# Review of nanobody designs against an EthD family reductase

The starting design was a 121-residue nanobody (VHH), modelled with all three CDRs and part of its framework against an EthD family reductase from Rhodocyclales. Every structure and binding outcome described here was computed, and none was measured.

Target sequence: MIKVTVMYPYVFGSRFDSEYYLCRHVPMVKKLLGDDLKRIDVDFGLVVDGCMQPEFSVMGHLHFESVEAFKASFGPHADMIQGDIQNYTDLIPKLQVSEIRALV

Starting nanobody: QVQLVESGGGLVQAGGSLRLSCTASGYTFSSYILAWYRQAPGKERELVAAIASGGITTYADSVKGRFTISRDNTKNTVSLQMDSLKPEDTAVYYCNAFLLDLDDLKFLNFWGQGTQVTVSS

Predicted starting complex, target first:
């Protein structure tokens, strides 16, 4: 099981439309990817008292069986999914692919 | 290095038109999302328009109905037709190309150097 994390850097004054992202973009991604998308979690960065702003304001975590499964599932829909980003943010996201390891 | 080169900027009177063009050299952007951003003095850079490889377009509310983005993948270009120009459209306009690279598993993001658009009243 792997996780694809899409991270939106914190930039003061930048636009991120959380309602569109949660209510329009994420549901569209779930519909397009279907059963290949095993789980999706969305995190919003917190400002903790006495701490600096979060490095990332929003993170989307998409779970797949494998990197190959991610590429095969996402590839046919890449244009539609990526083309929707500008509808909710001016930010350019970063990506990390990670192996999910359970603690024993 | 990828180079994006903007052209077509200049001085125009309010109500006039300009057509911006951006050409990539030494690289193909047929799968990229292509966009125009602008930055006025003392303001943050903002999205003006974007076009996906399949032709889906997005426009800022301030330019909707006046600006038209288009792409020509055979010429490796993206264009912005700007009609009914207003003094508030004065800015440096930047070409942008953006893609999730499935081979390297990272987002690729390229910027041009910008072209000045000045709209006089």

Residues are numbered sequentially along each chain, not by an antibody scheme. In CDR3, Leu100, Leu102, Leu105 and Phe107 covered a largely hydrophobic target surface formed by helical Phe70, Lys71 and Phe74, strand residues Val6, Lys94, Leu95 and Val97, and loop residue Pro93. The nanobody's Phe98 and Asn109 both reached target Ile92. CDR1, CDR2 and framework Leu47 faced a more polar helical stretch of the target, from Asp79 to Gln86.

All substitutions were in the nanobody. Each design was built on and compared with the best so far, called the parent.

1. L105W greatly weakened predicted binding relative to the parent. Leu105 in CDR3 had rested against target Phe70, Lys71 and Val97, whereas the tryptophan variant could not be placed reliably. The indole may have been too bulky for the space between helix and strand.

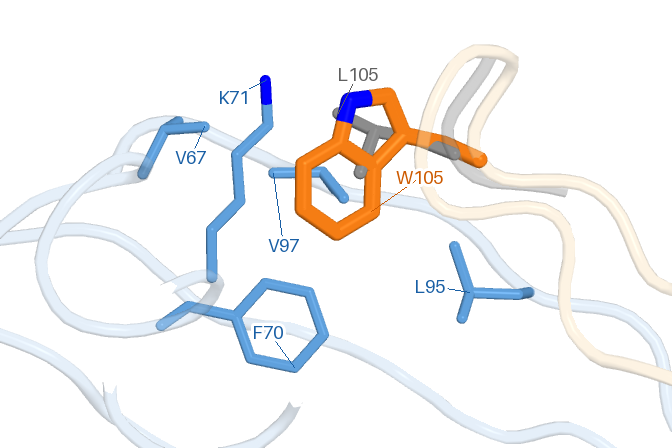
L105W beside target Phe70, Lys71 and Val97, with the old side chain gray, the new one orange and target residues blue. The close-ups each come from a single predicted structure, whose polar contacts are dashed; the description keeps to bonds found in a majority of the models.

2. The L105T variant was also predicted to bind far worse. Threonine kept the contact with target Val97 but lost Phe70 and Lys71, although the nanobody's Leu100 gained contact with Gln82. A short, partly polar side chain apparently could not span the site.

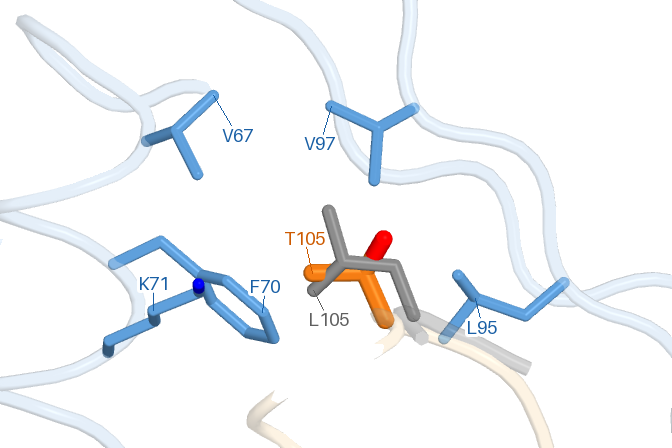
L105T with target Phe70, Lys71 and Val97.

3. Against the parent, S53E/L100M lost on predicted affinity. Ser53 in CDR2 had hydrogen-bonded to target Asp79; glutamate put a like charge beside it, and the neighboring Gly54 lost its backbone bond to Asp79 too. Met100 kept the leucine's contacts and added side-chain contact with target Phe70 and Gln82. Repulsion seemed the likelier cause, though neither substitution was tested alone.

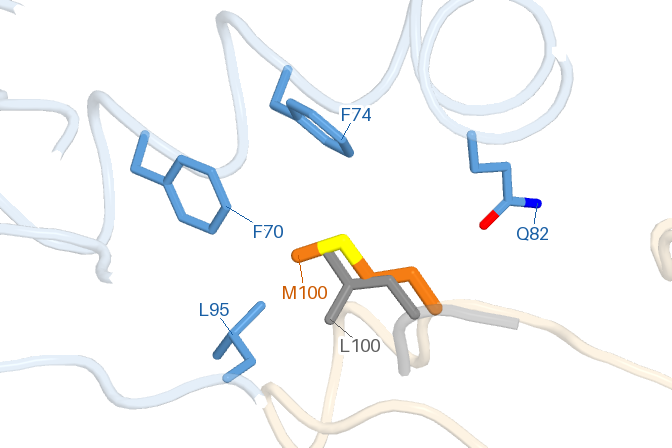
L100M with target Phe70, Phe74, Gln82 and Leu95.

4. With T58G/L105S, modelled binding suffered badly, and no dependable complex emerged. The pair removed the CDR2 side chain lying against target Gln86 and replaced the leucine with a small polar residue. Design 2 made position 105 a suspect, but the glycine could also have contributed.

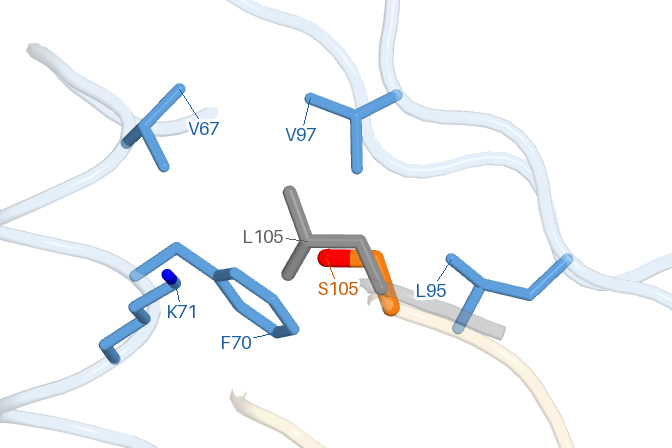
L105S near target Phe70, Lys71 and Val97.

5. Predicted engagement of the target waned with F107L. Leucine at this CDR3 position still met target Pro93, Lys94 and Leu95 but no longer reached Val6. The longer, flat phenyl ring probably filled the site more completely.

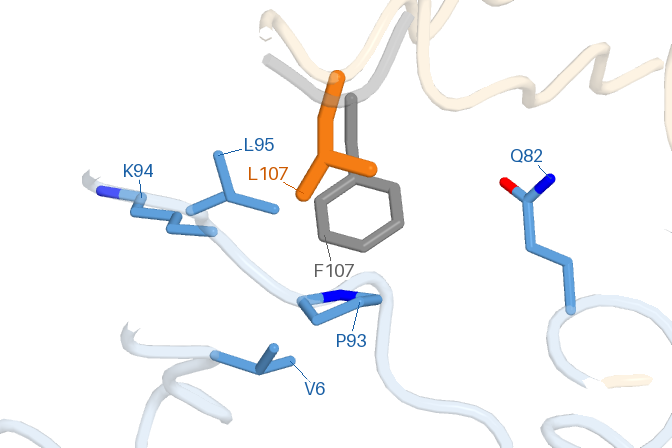
F107L with target Val6, Pro93, Lys94 and Leu95.

6. Taken together, G54Y/F107H appeared to disfavor binding strongly, and the prediction gave no trustworthy placement. Gly54 had made a backbone hydrogen bond to target Asp79, and Phe107 had covered mostly nonpolar residues. A smaller, polar imidazole would plausibly suit that surface poorly, but this design could not separate the two substitutions.

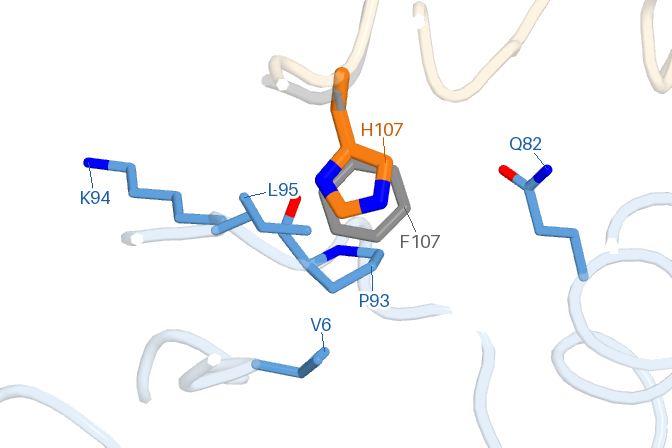
F107H near target Val6, Pro93, Lys94 and Leu95.

7. A52N left predicted binding about unchanged, and the starting design remained the parent. Ala52 in CDR2 had only grazed target Asp79. Asparagine brushed Asp79 and Gly83 without forming a hydrogen bond, consistent with a position at the margin of the interface.

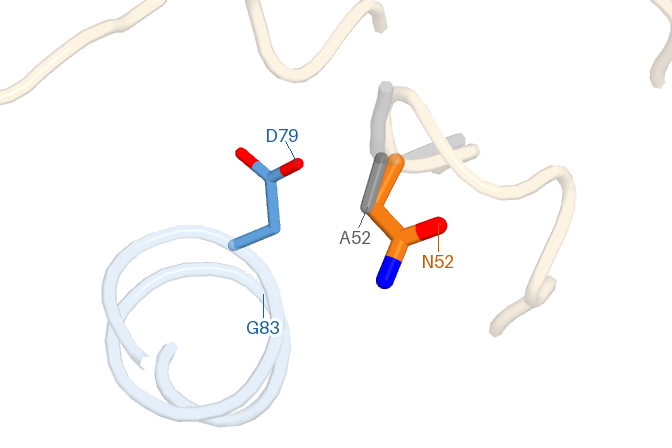
A52N with target Asp79 and Gly83.

8. The I33V/G54Y variant was predicted to bind better and became the parent. In CDR1, Val33 kept the isoleucine's contact with target Gln82 but gave up Gly83. Tyr54 lay against target Asp79 in place of the glycine's backbone bond. Elsewhere, Ser31 gained a backbone hydrogen bond to target Gln82 and framework Tyr37 bonded to the backbone of target Asp90, while Ser53 lost its backbone bond to Asp79 and Leu102 left Phe74. These scattered changes suggested a small reseating of the nanobody. Tyr54 was evidently acceptable here, pointing toward His107 as the problem in design 6.

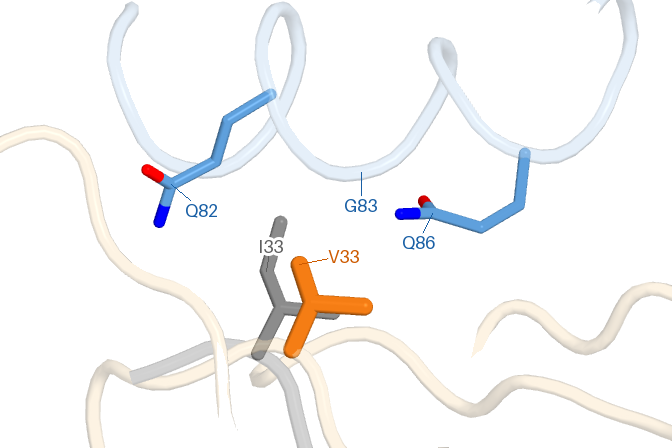
I33V with target Gln82, Gly83 and Gln86.

9. Against the new parent, F98W roughly tied on predicted affinity and was not kept. Tryptophan at this CDR3 position retained target Ile85 and Ile92 and added Gln82 and Gln86. There seemed to be room for a larger ring, but the extra contact brought no clear benefit.

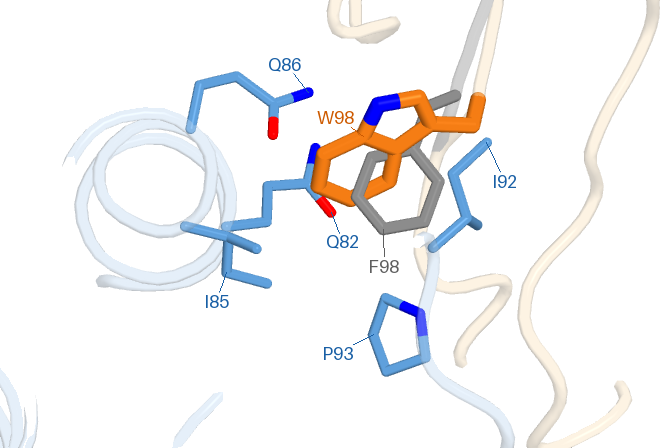
F98W with target Gln82, Ile85, Gln86 and Ile92.

10. With F98L/L105K, computed binding suffered severely. Leu98 made a backbone hydrogen bond to target Gln82 but lost Ile85 and Ile92. Lys105 kept only Val97, and its charge was probably ill suited to a site bordered by target Phe70 and Lys71. Leu102 also lost its backbone bond to Lys71. A new salt bridge from the nanobody's Asp103 to Lys71 and contact from Phe107 to Ile85 did not compensate.

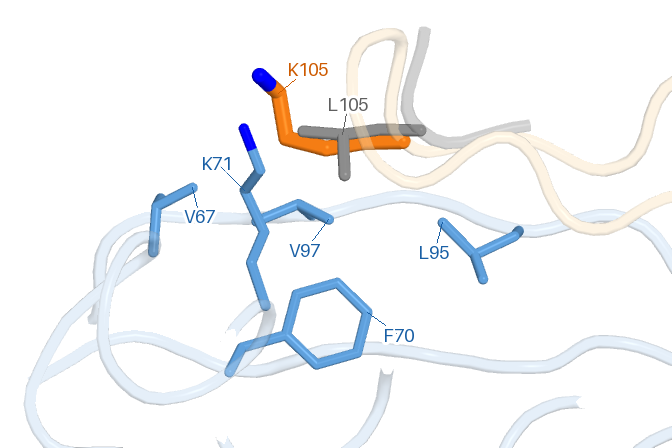
L105K with target Phe70, Lys71 and Val97.

11. Modelled engagement fell sharply with V33L. Valine had sat firmly against target Gln82, whereas leucine only skimmed Gln82, Gly83 and Gln86, and framework Leu47 lost its contact with Gln86. The longer side chain, branching farther from the backbone, may have held the nanobody away from the helix.

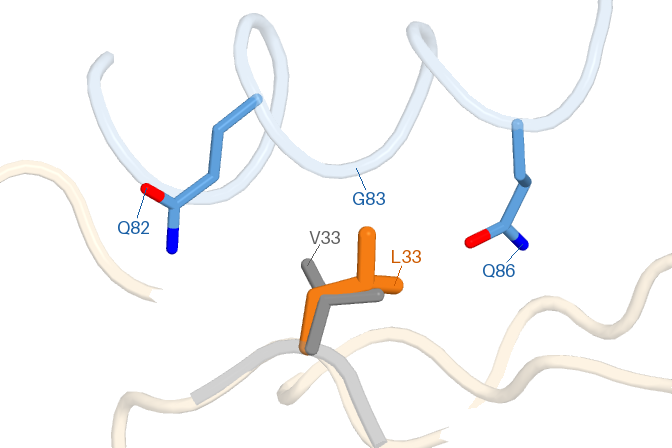
V33L with target Gln82, Gly83 and Gln86.

12. Taken on its own, S31R appeared to favor binding in the prediction, and this design became the parent. Arginine in CDR1 preserved the serine's backbone hydrogen bond to target Gln82 and added a salt bridge to Asp79. The long, positive side chain complemented the same acid that glutamate had approached in design 3, which likely explained the gain.

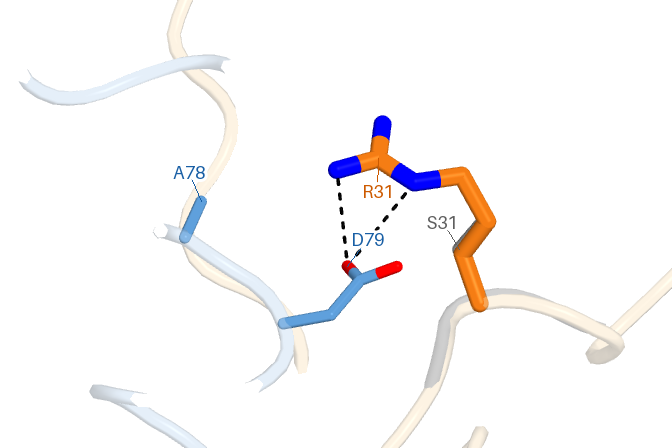
S31R with target Ala78 and Asp79.

13. L99Y/L102G greatly weakened predicted binding relative to the parent. Tyr99 in CDR3 turned a marginal contact with target Gln82 into a firmer one. Gly102, however, lost the leucine's contact with Phe70 and its backbone bond to Lys71, which now bonded with the nanobody's Asp103. Arg31 lost its backbone bond to Gln82. Removing a hydrophobic side chain and loosening the loop was a plausible cause, though the tyrosine could not be cleared.

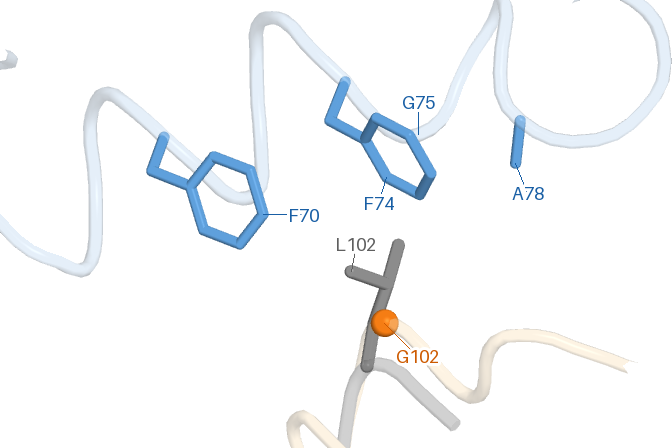
L102G with target Phe70, Phe74, Gly75 and Ala78.

14. The D103A/L105D variant was predicted to bind far worse, and its position on the target was uncertain. Asp103 in CDR3 had made only glancing contact with target Lys71, so the likelier cost was a carboxylate where Leu105 had covered Phe70 and Val97. That reading agreed with the other polar replacements at 105.

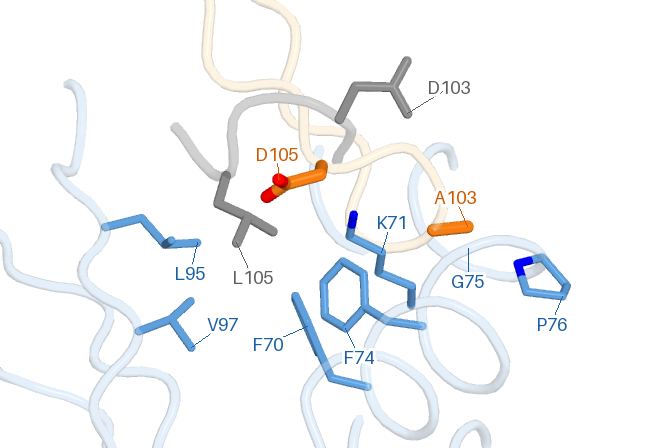
D103A/L105D laid onto the parent's pose, near target Phe70, Lys71, Phe74 and Val97.

15. Against the parent, V33I/Y54S lost on predicted affinity. Ile33 regained contact with target Gly83. In the parent, Tyr54 had lain against target Asp79 and Met80 and hydrogen-bonded to the Met80 backbone; serine made no lasting contact. Arg31 also lost its backbone bond to Gln82. Loss of the ring probably mattered, but the isoleucine may have shared the cost.

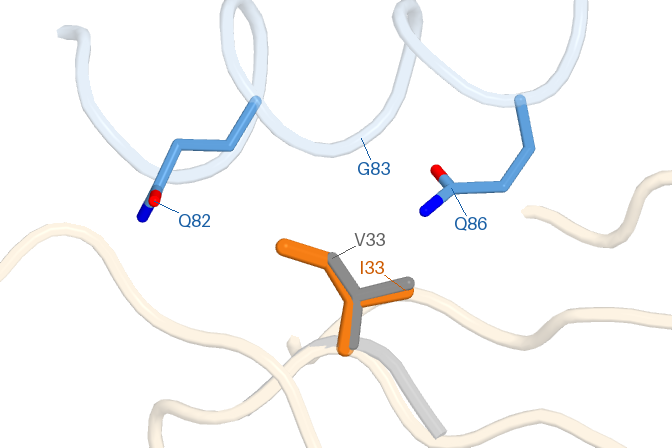
V33I with target Gln82, Gly83 and Gln86.

16. With N109Y, modelled binding suffered. Tyrosine at this CDR3 position met target Ile92 just as asparagine had, gaining no new partner, while framework Tyr37 lost its bond to the Asp90 backbone. The larger ring may have disturbed that edge of the interface.

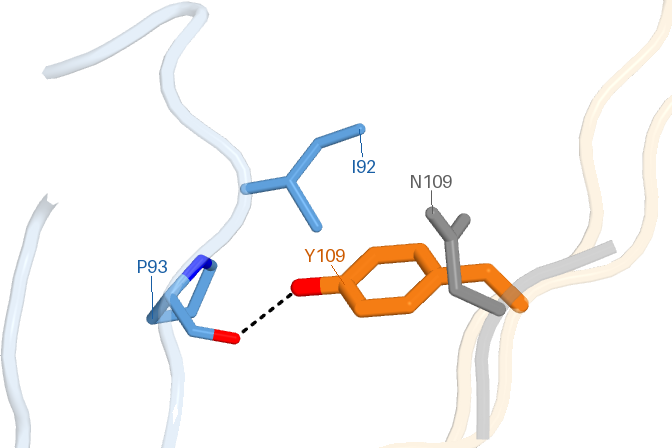
N109Y with target Ile92 and Pro93.

17. Predicted engagement dropped steeply with R31S/V33I. Ser31 lost both the salt bridge to target Asp79 and the backbone bond to Gln82. Ile33 again reached Gly83 and Leu102 regained Phe74, but Tyr37 lost its bond to Asp90. This design differed from design 8 only at position 33, and its deficit seemed larger than the gain from arginine, indirectly favoring valine over isoleucine.

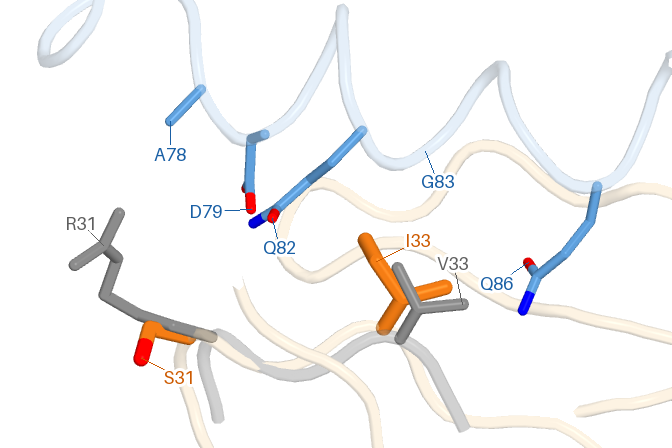
R31S/V33I with target Asp79, Gln82 and Gly83.

18. Taken together, L100Y/F107Y appeared to disfavor binding in the model. Tyr100 kept the leucine's contacts and added target Phe70, but Tyr107 lost Val6, as leucine had in design 5. Leu102 traded its backbone bond to Lys71 for a simple contact. A hydroxyl at 107 may have been unwelcome near Val6, although crowding at 100 was also possible.

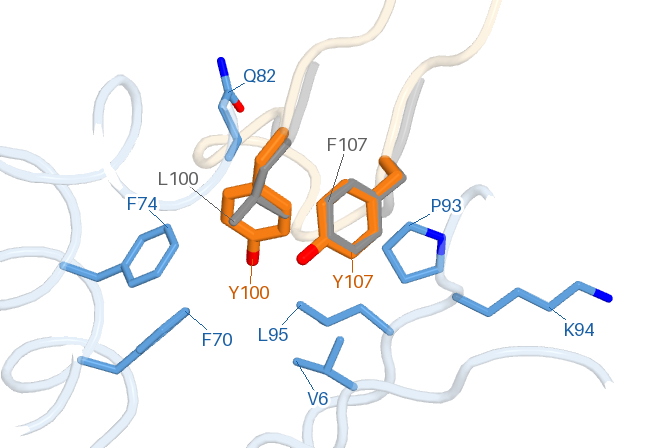
L100Y/F107Y with target Val6, Phe70, Phe74 and Leu95.

19. L99T left predicted binding about unchanged and was not kept. Threonine replaced a faint contact with a hydrogen bond to target Gln82, and Arg31 lay more closely against Asp79. The new bond may only have replaced one that the glutamine would otherwise make with water.

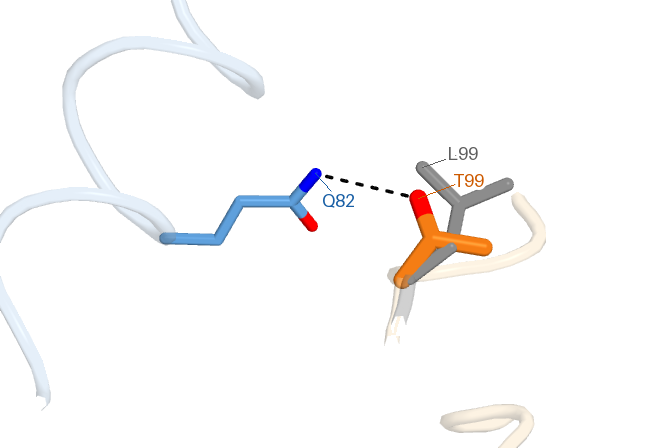
L99T with target Gln82.

The best design overall was design 12, carrying S31R/I33V/G54Y. It was predicted to bind far better than the start, and its interface was modelled with confidence.

Final nanobody: QVQLVESGGGLVQAGGSLRLSCTASGYTFSRYVLAWYRQAPGKERELVAAIASYGITTYADSVKGRFTISRDNTKNTVSLQMDSLKPEDTAVYYCNAFLLDLDDLKFLNFWGQGTQVTVSS

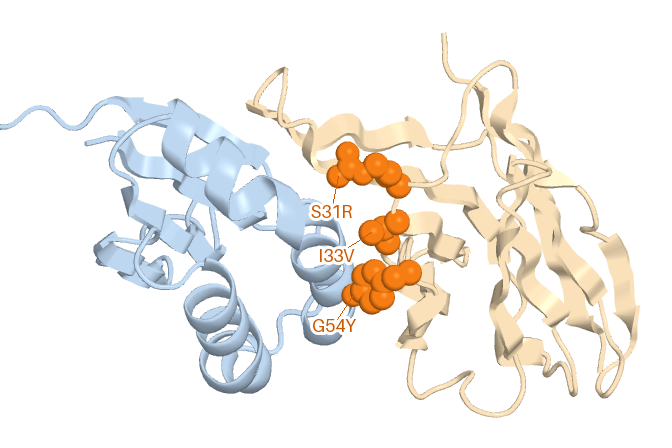
The final complex, with the target pale blue, the nanobody pale orange and the side chains of S31R/I33V/G54Y as orange spheres.

On the target's hydrophobic surface, the predictions favored keeping the starting CDR3: Leu105 against Phe70, Lys71 and Val97, Phe107 reaching Val6, Leu100 against Phe74 and Leu95, and Leu102 against Phe70. Every design that altered Leu105 fared far worse, whether the replacement was bulky, small or charged, and every one that altered Phe107 lost ground. Evidence for positions 100 and 102 came only from paired substitutions. Either phenylalanine or tryptophan served at 98, against target Ile85.

Along the polar helix, the predictions favored a positive side chain at 31 to pair with target Asp79, a compact valine at 33 against Gln82, and tyrosine at 54 over Asp79 and Met80, although the tyrosine's share was not isolated. Leu47, Ala50 and Thr58 supported the interface at target Gln86, as did Tyr37 at Asp90. The models argued against leucine at 33, tyrosine at 109 and, less directly, an acid near Asp79. Added contacts at 52, 98 and 99 brought no clear predicted gain.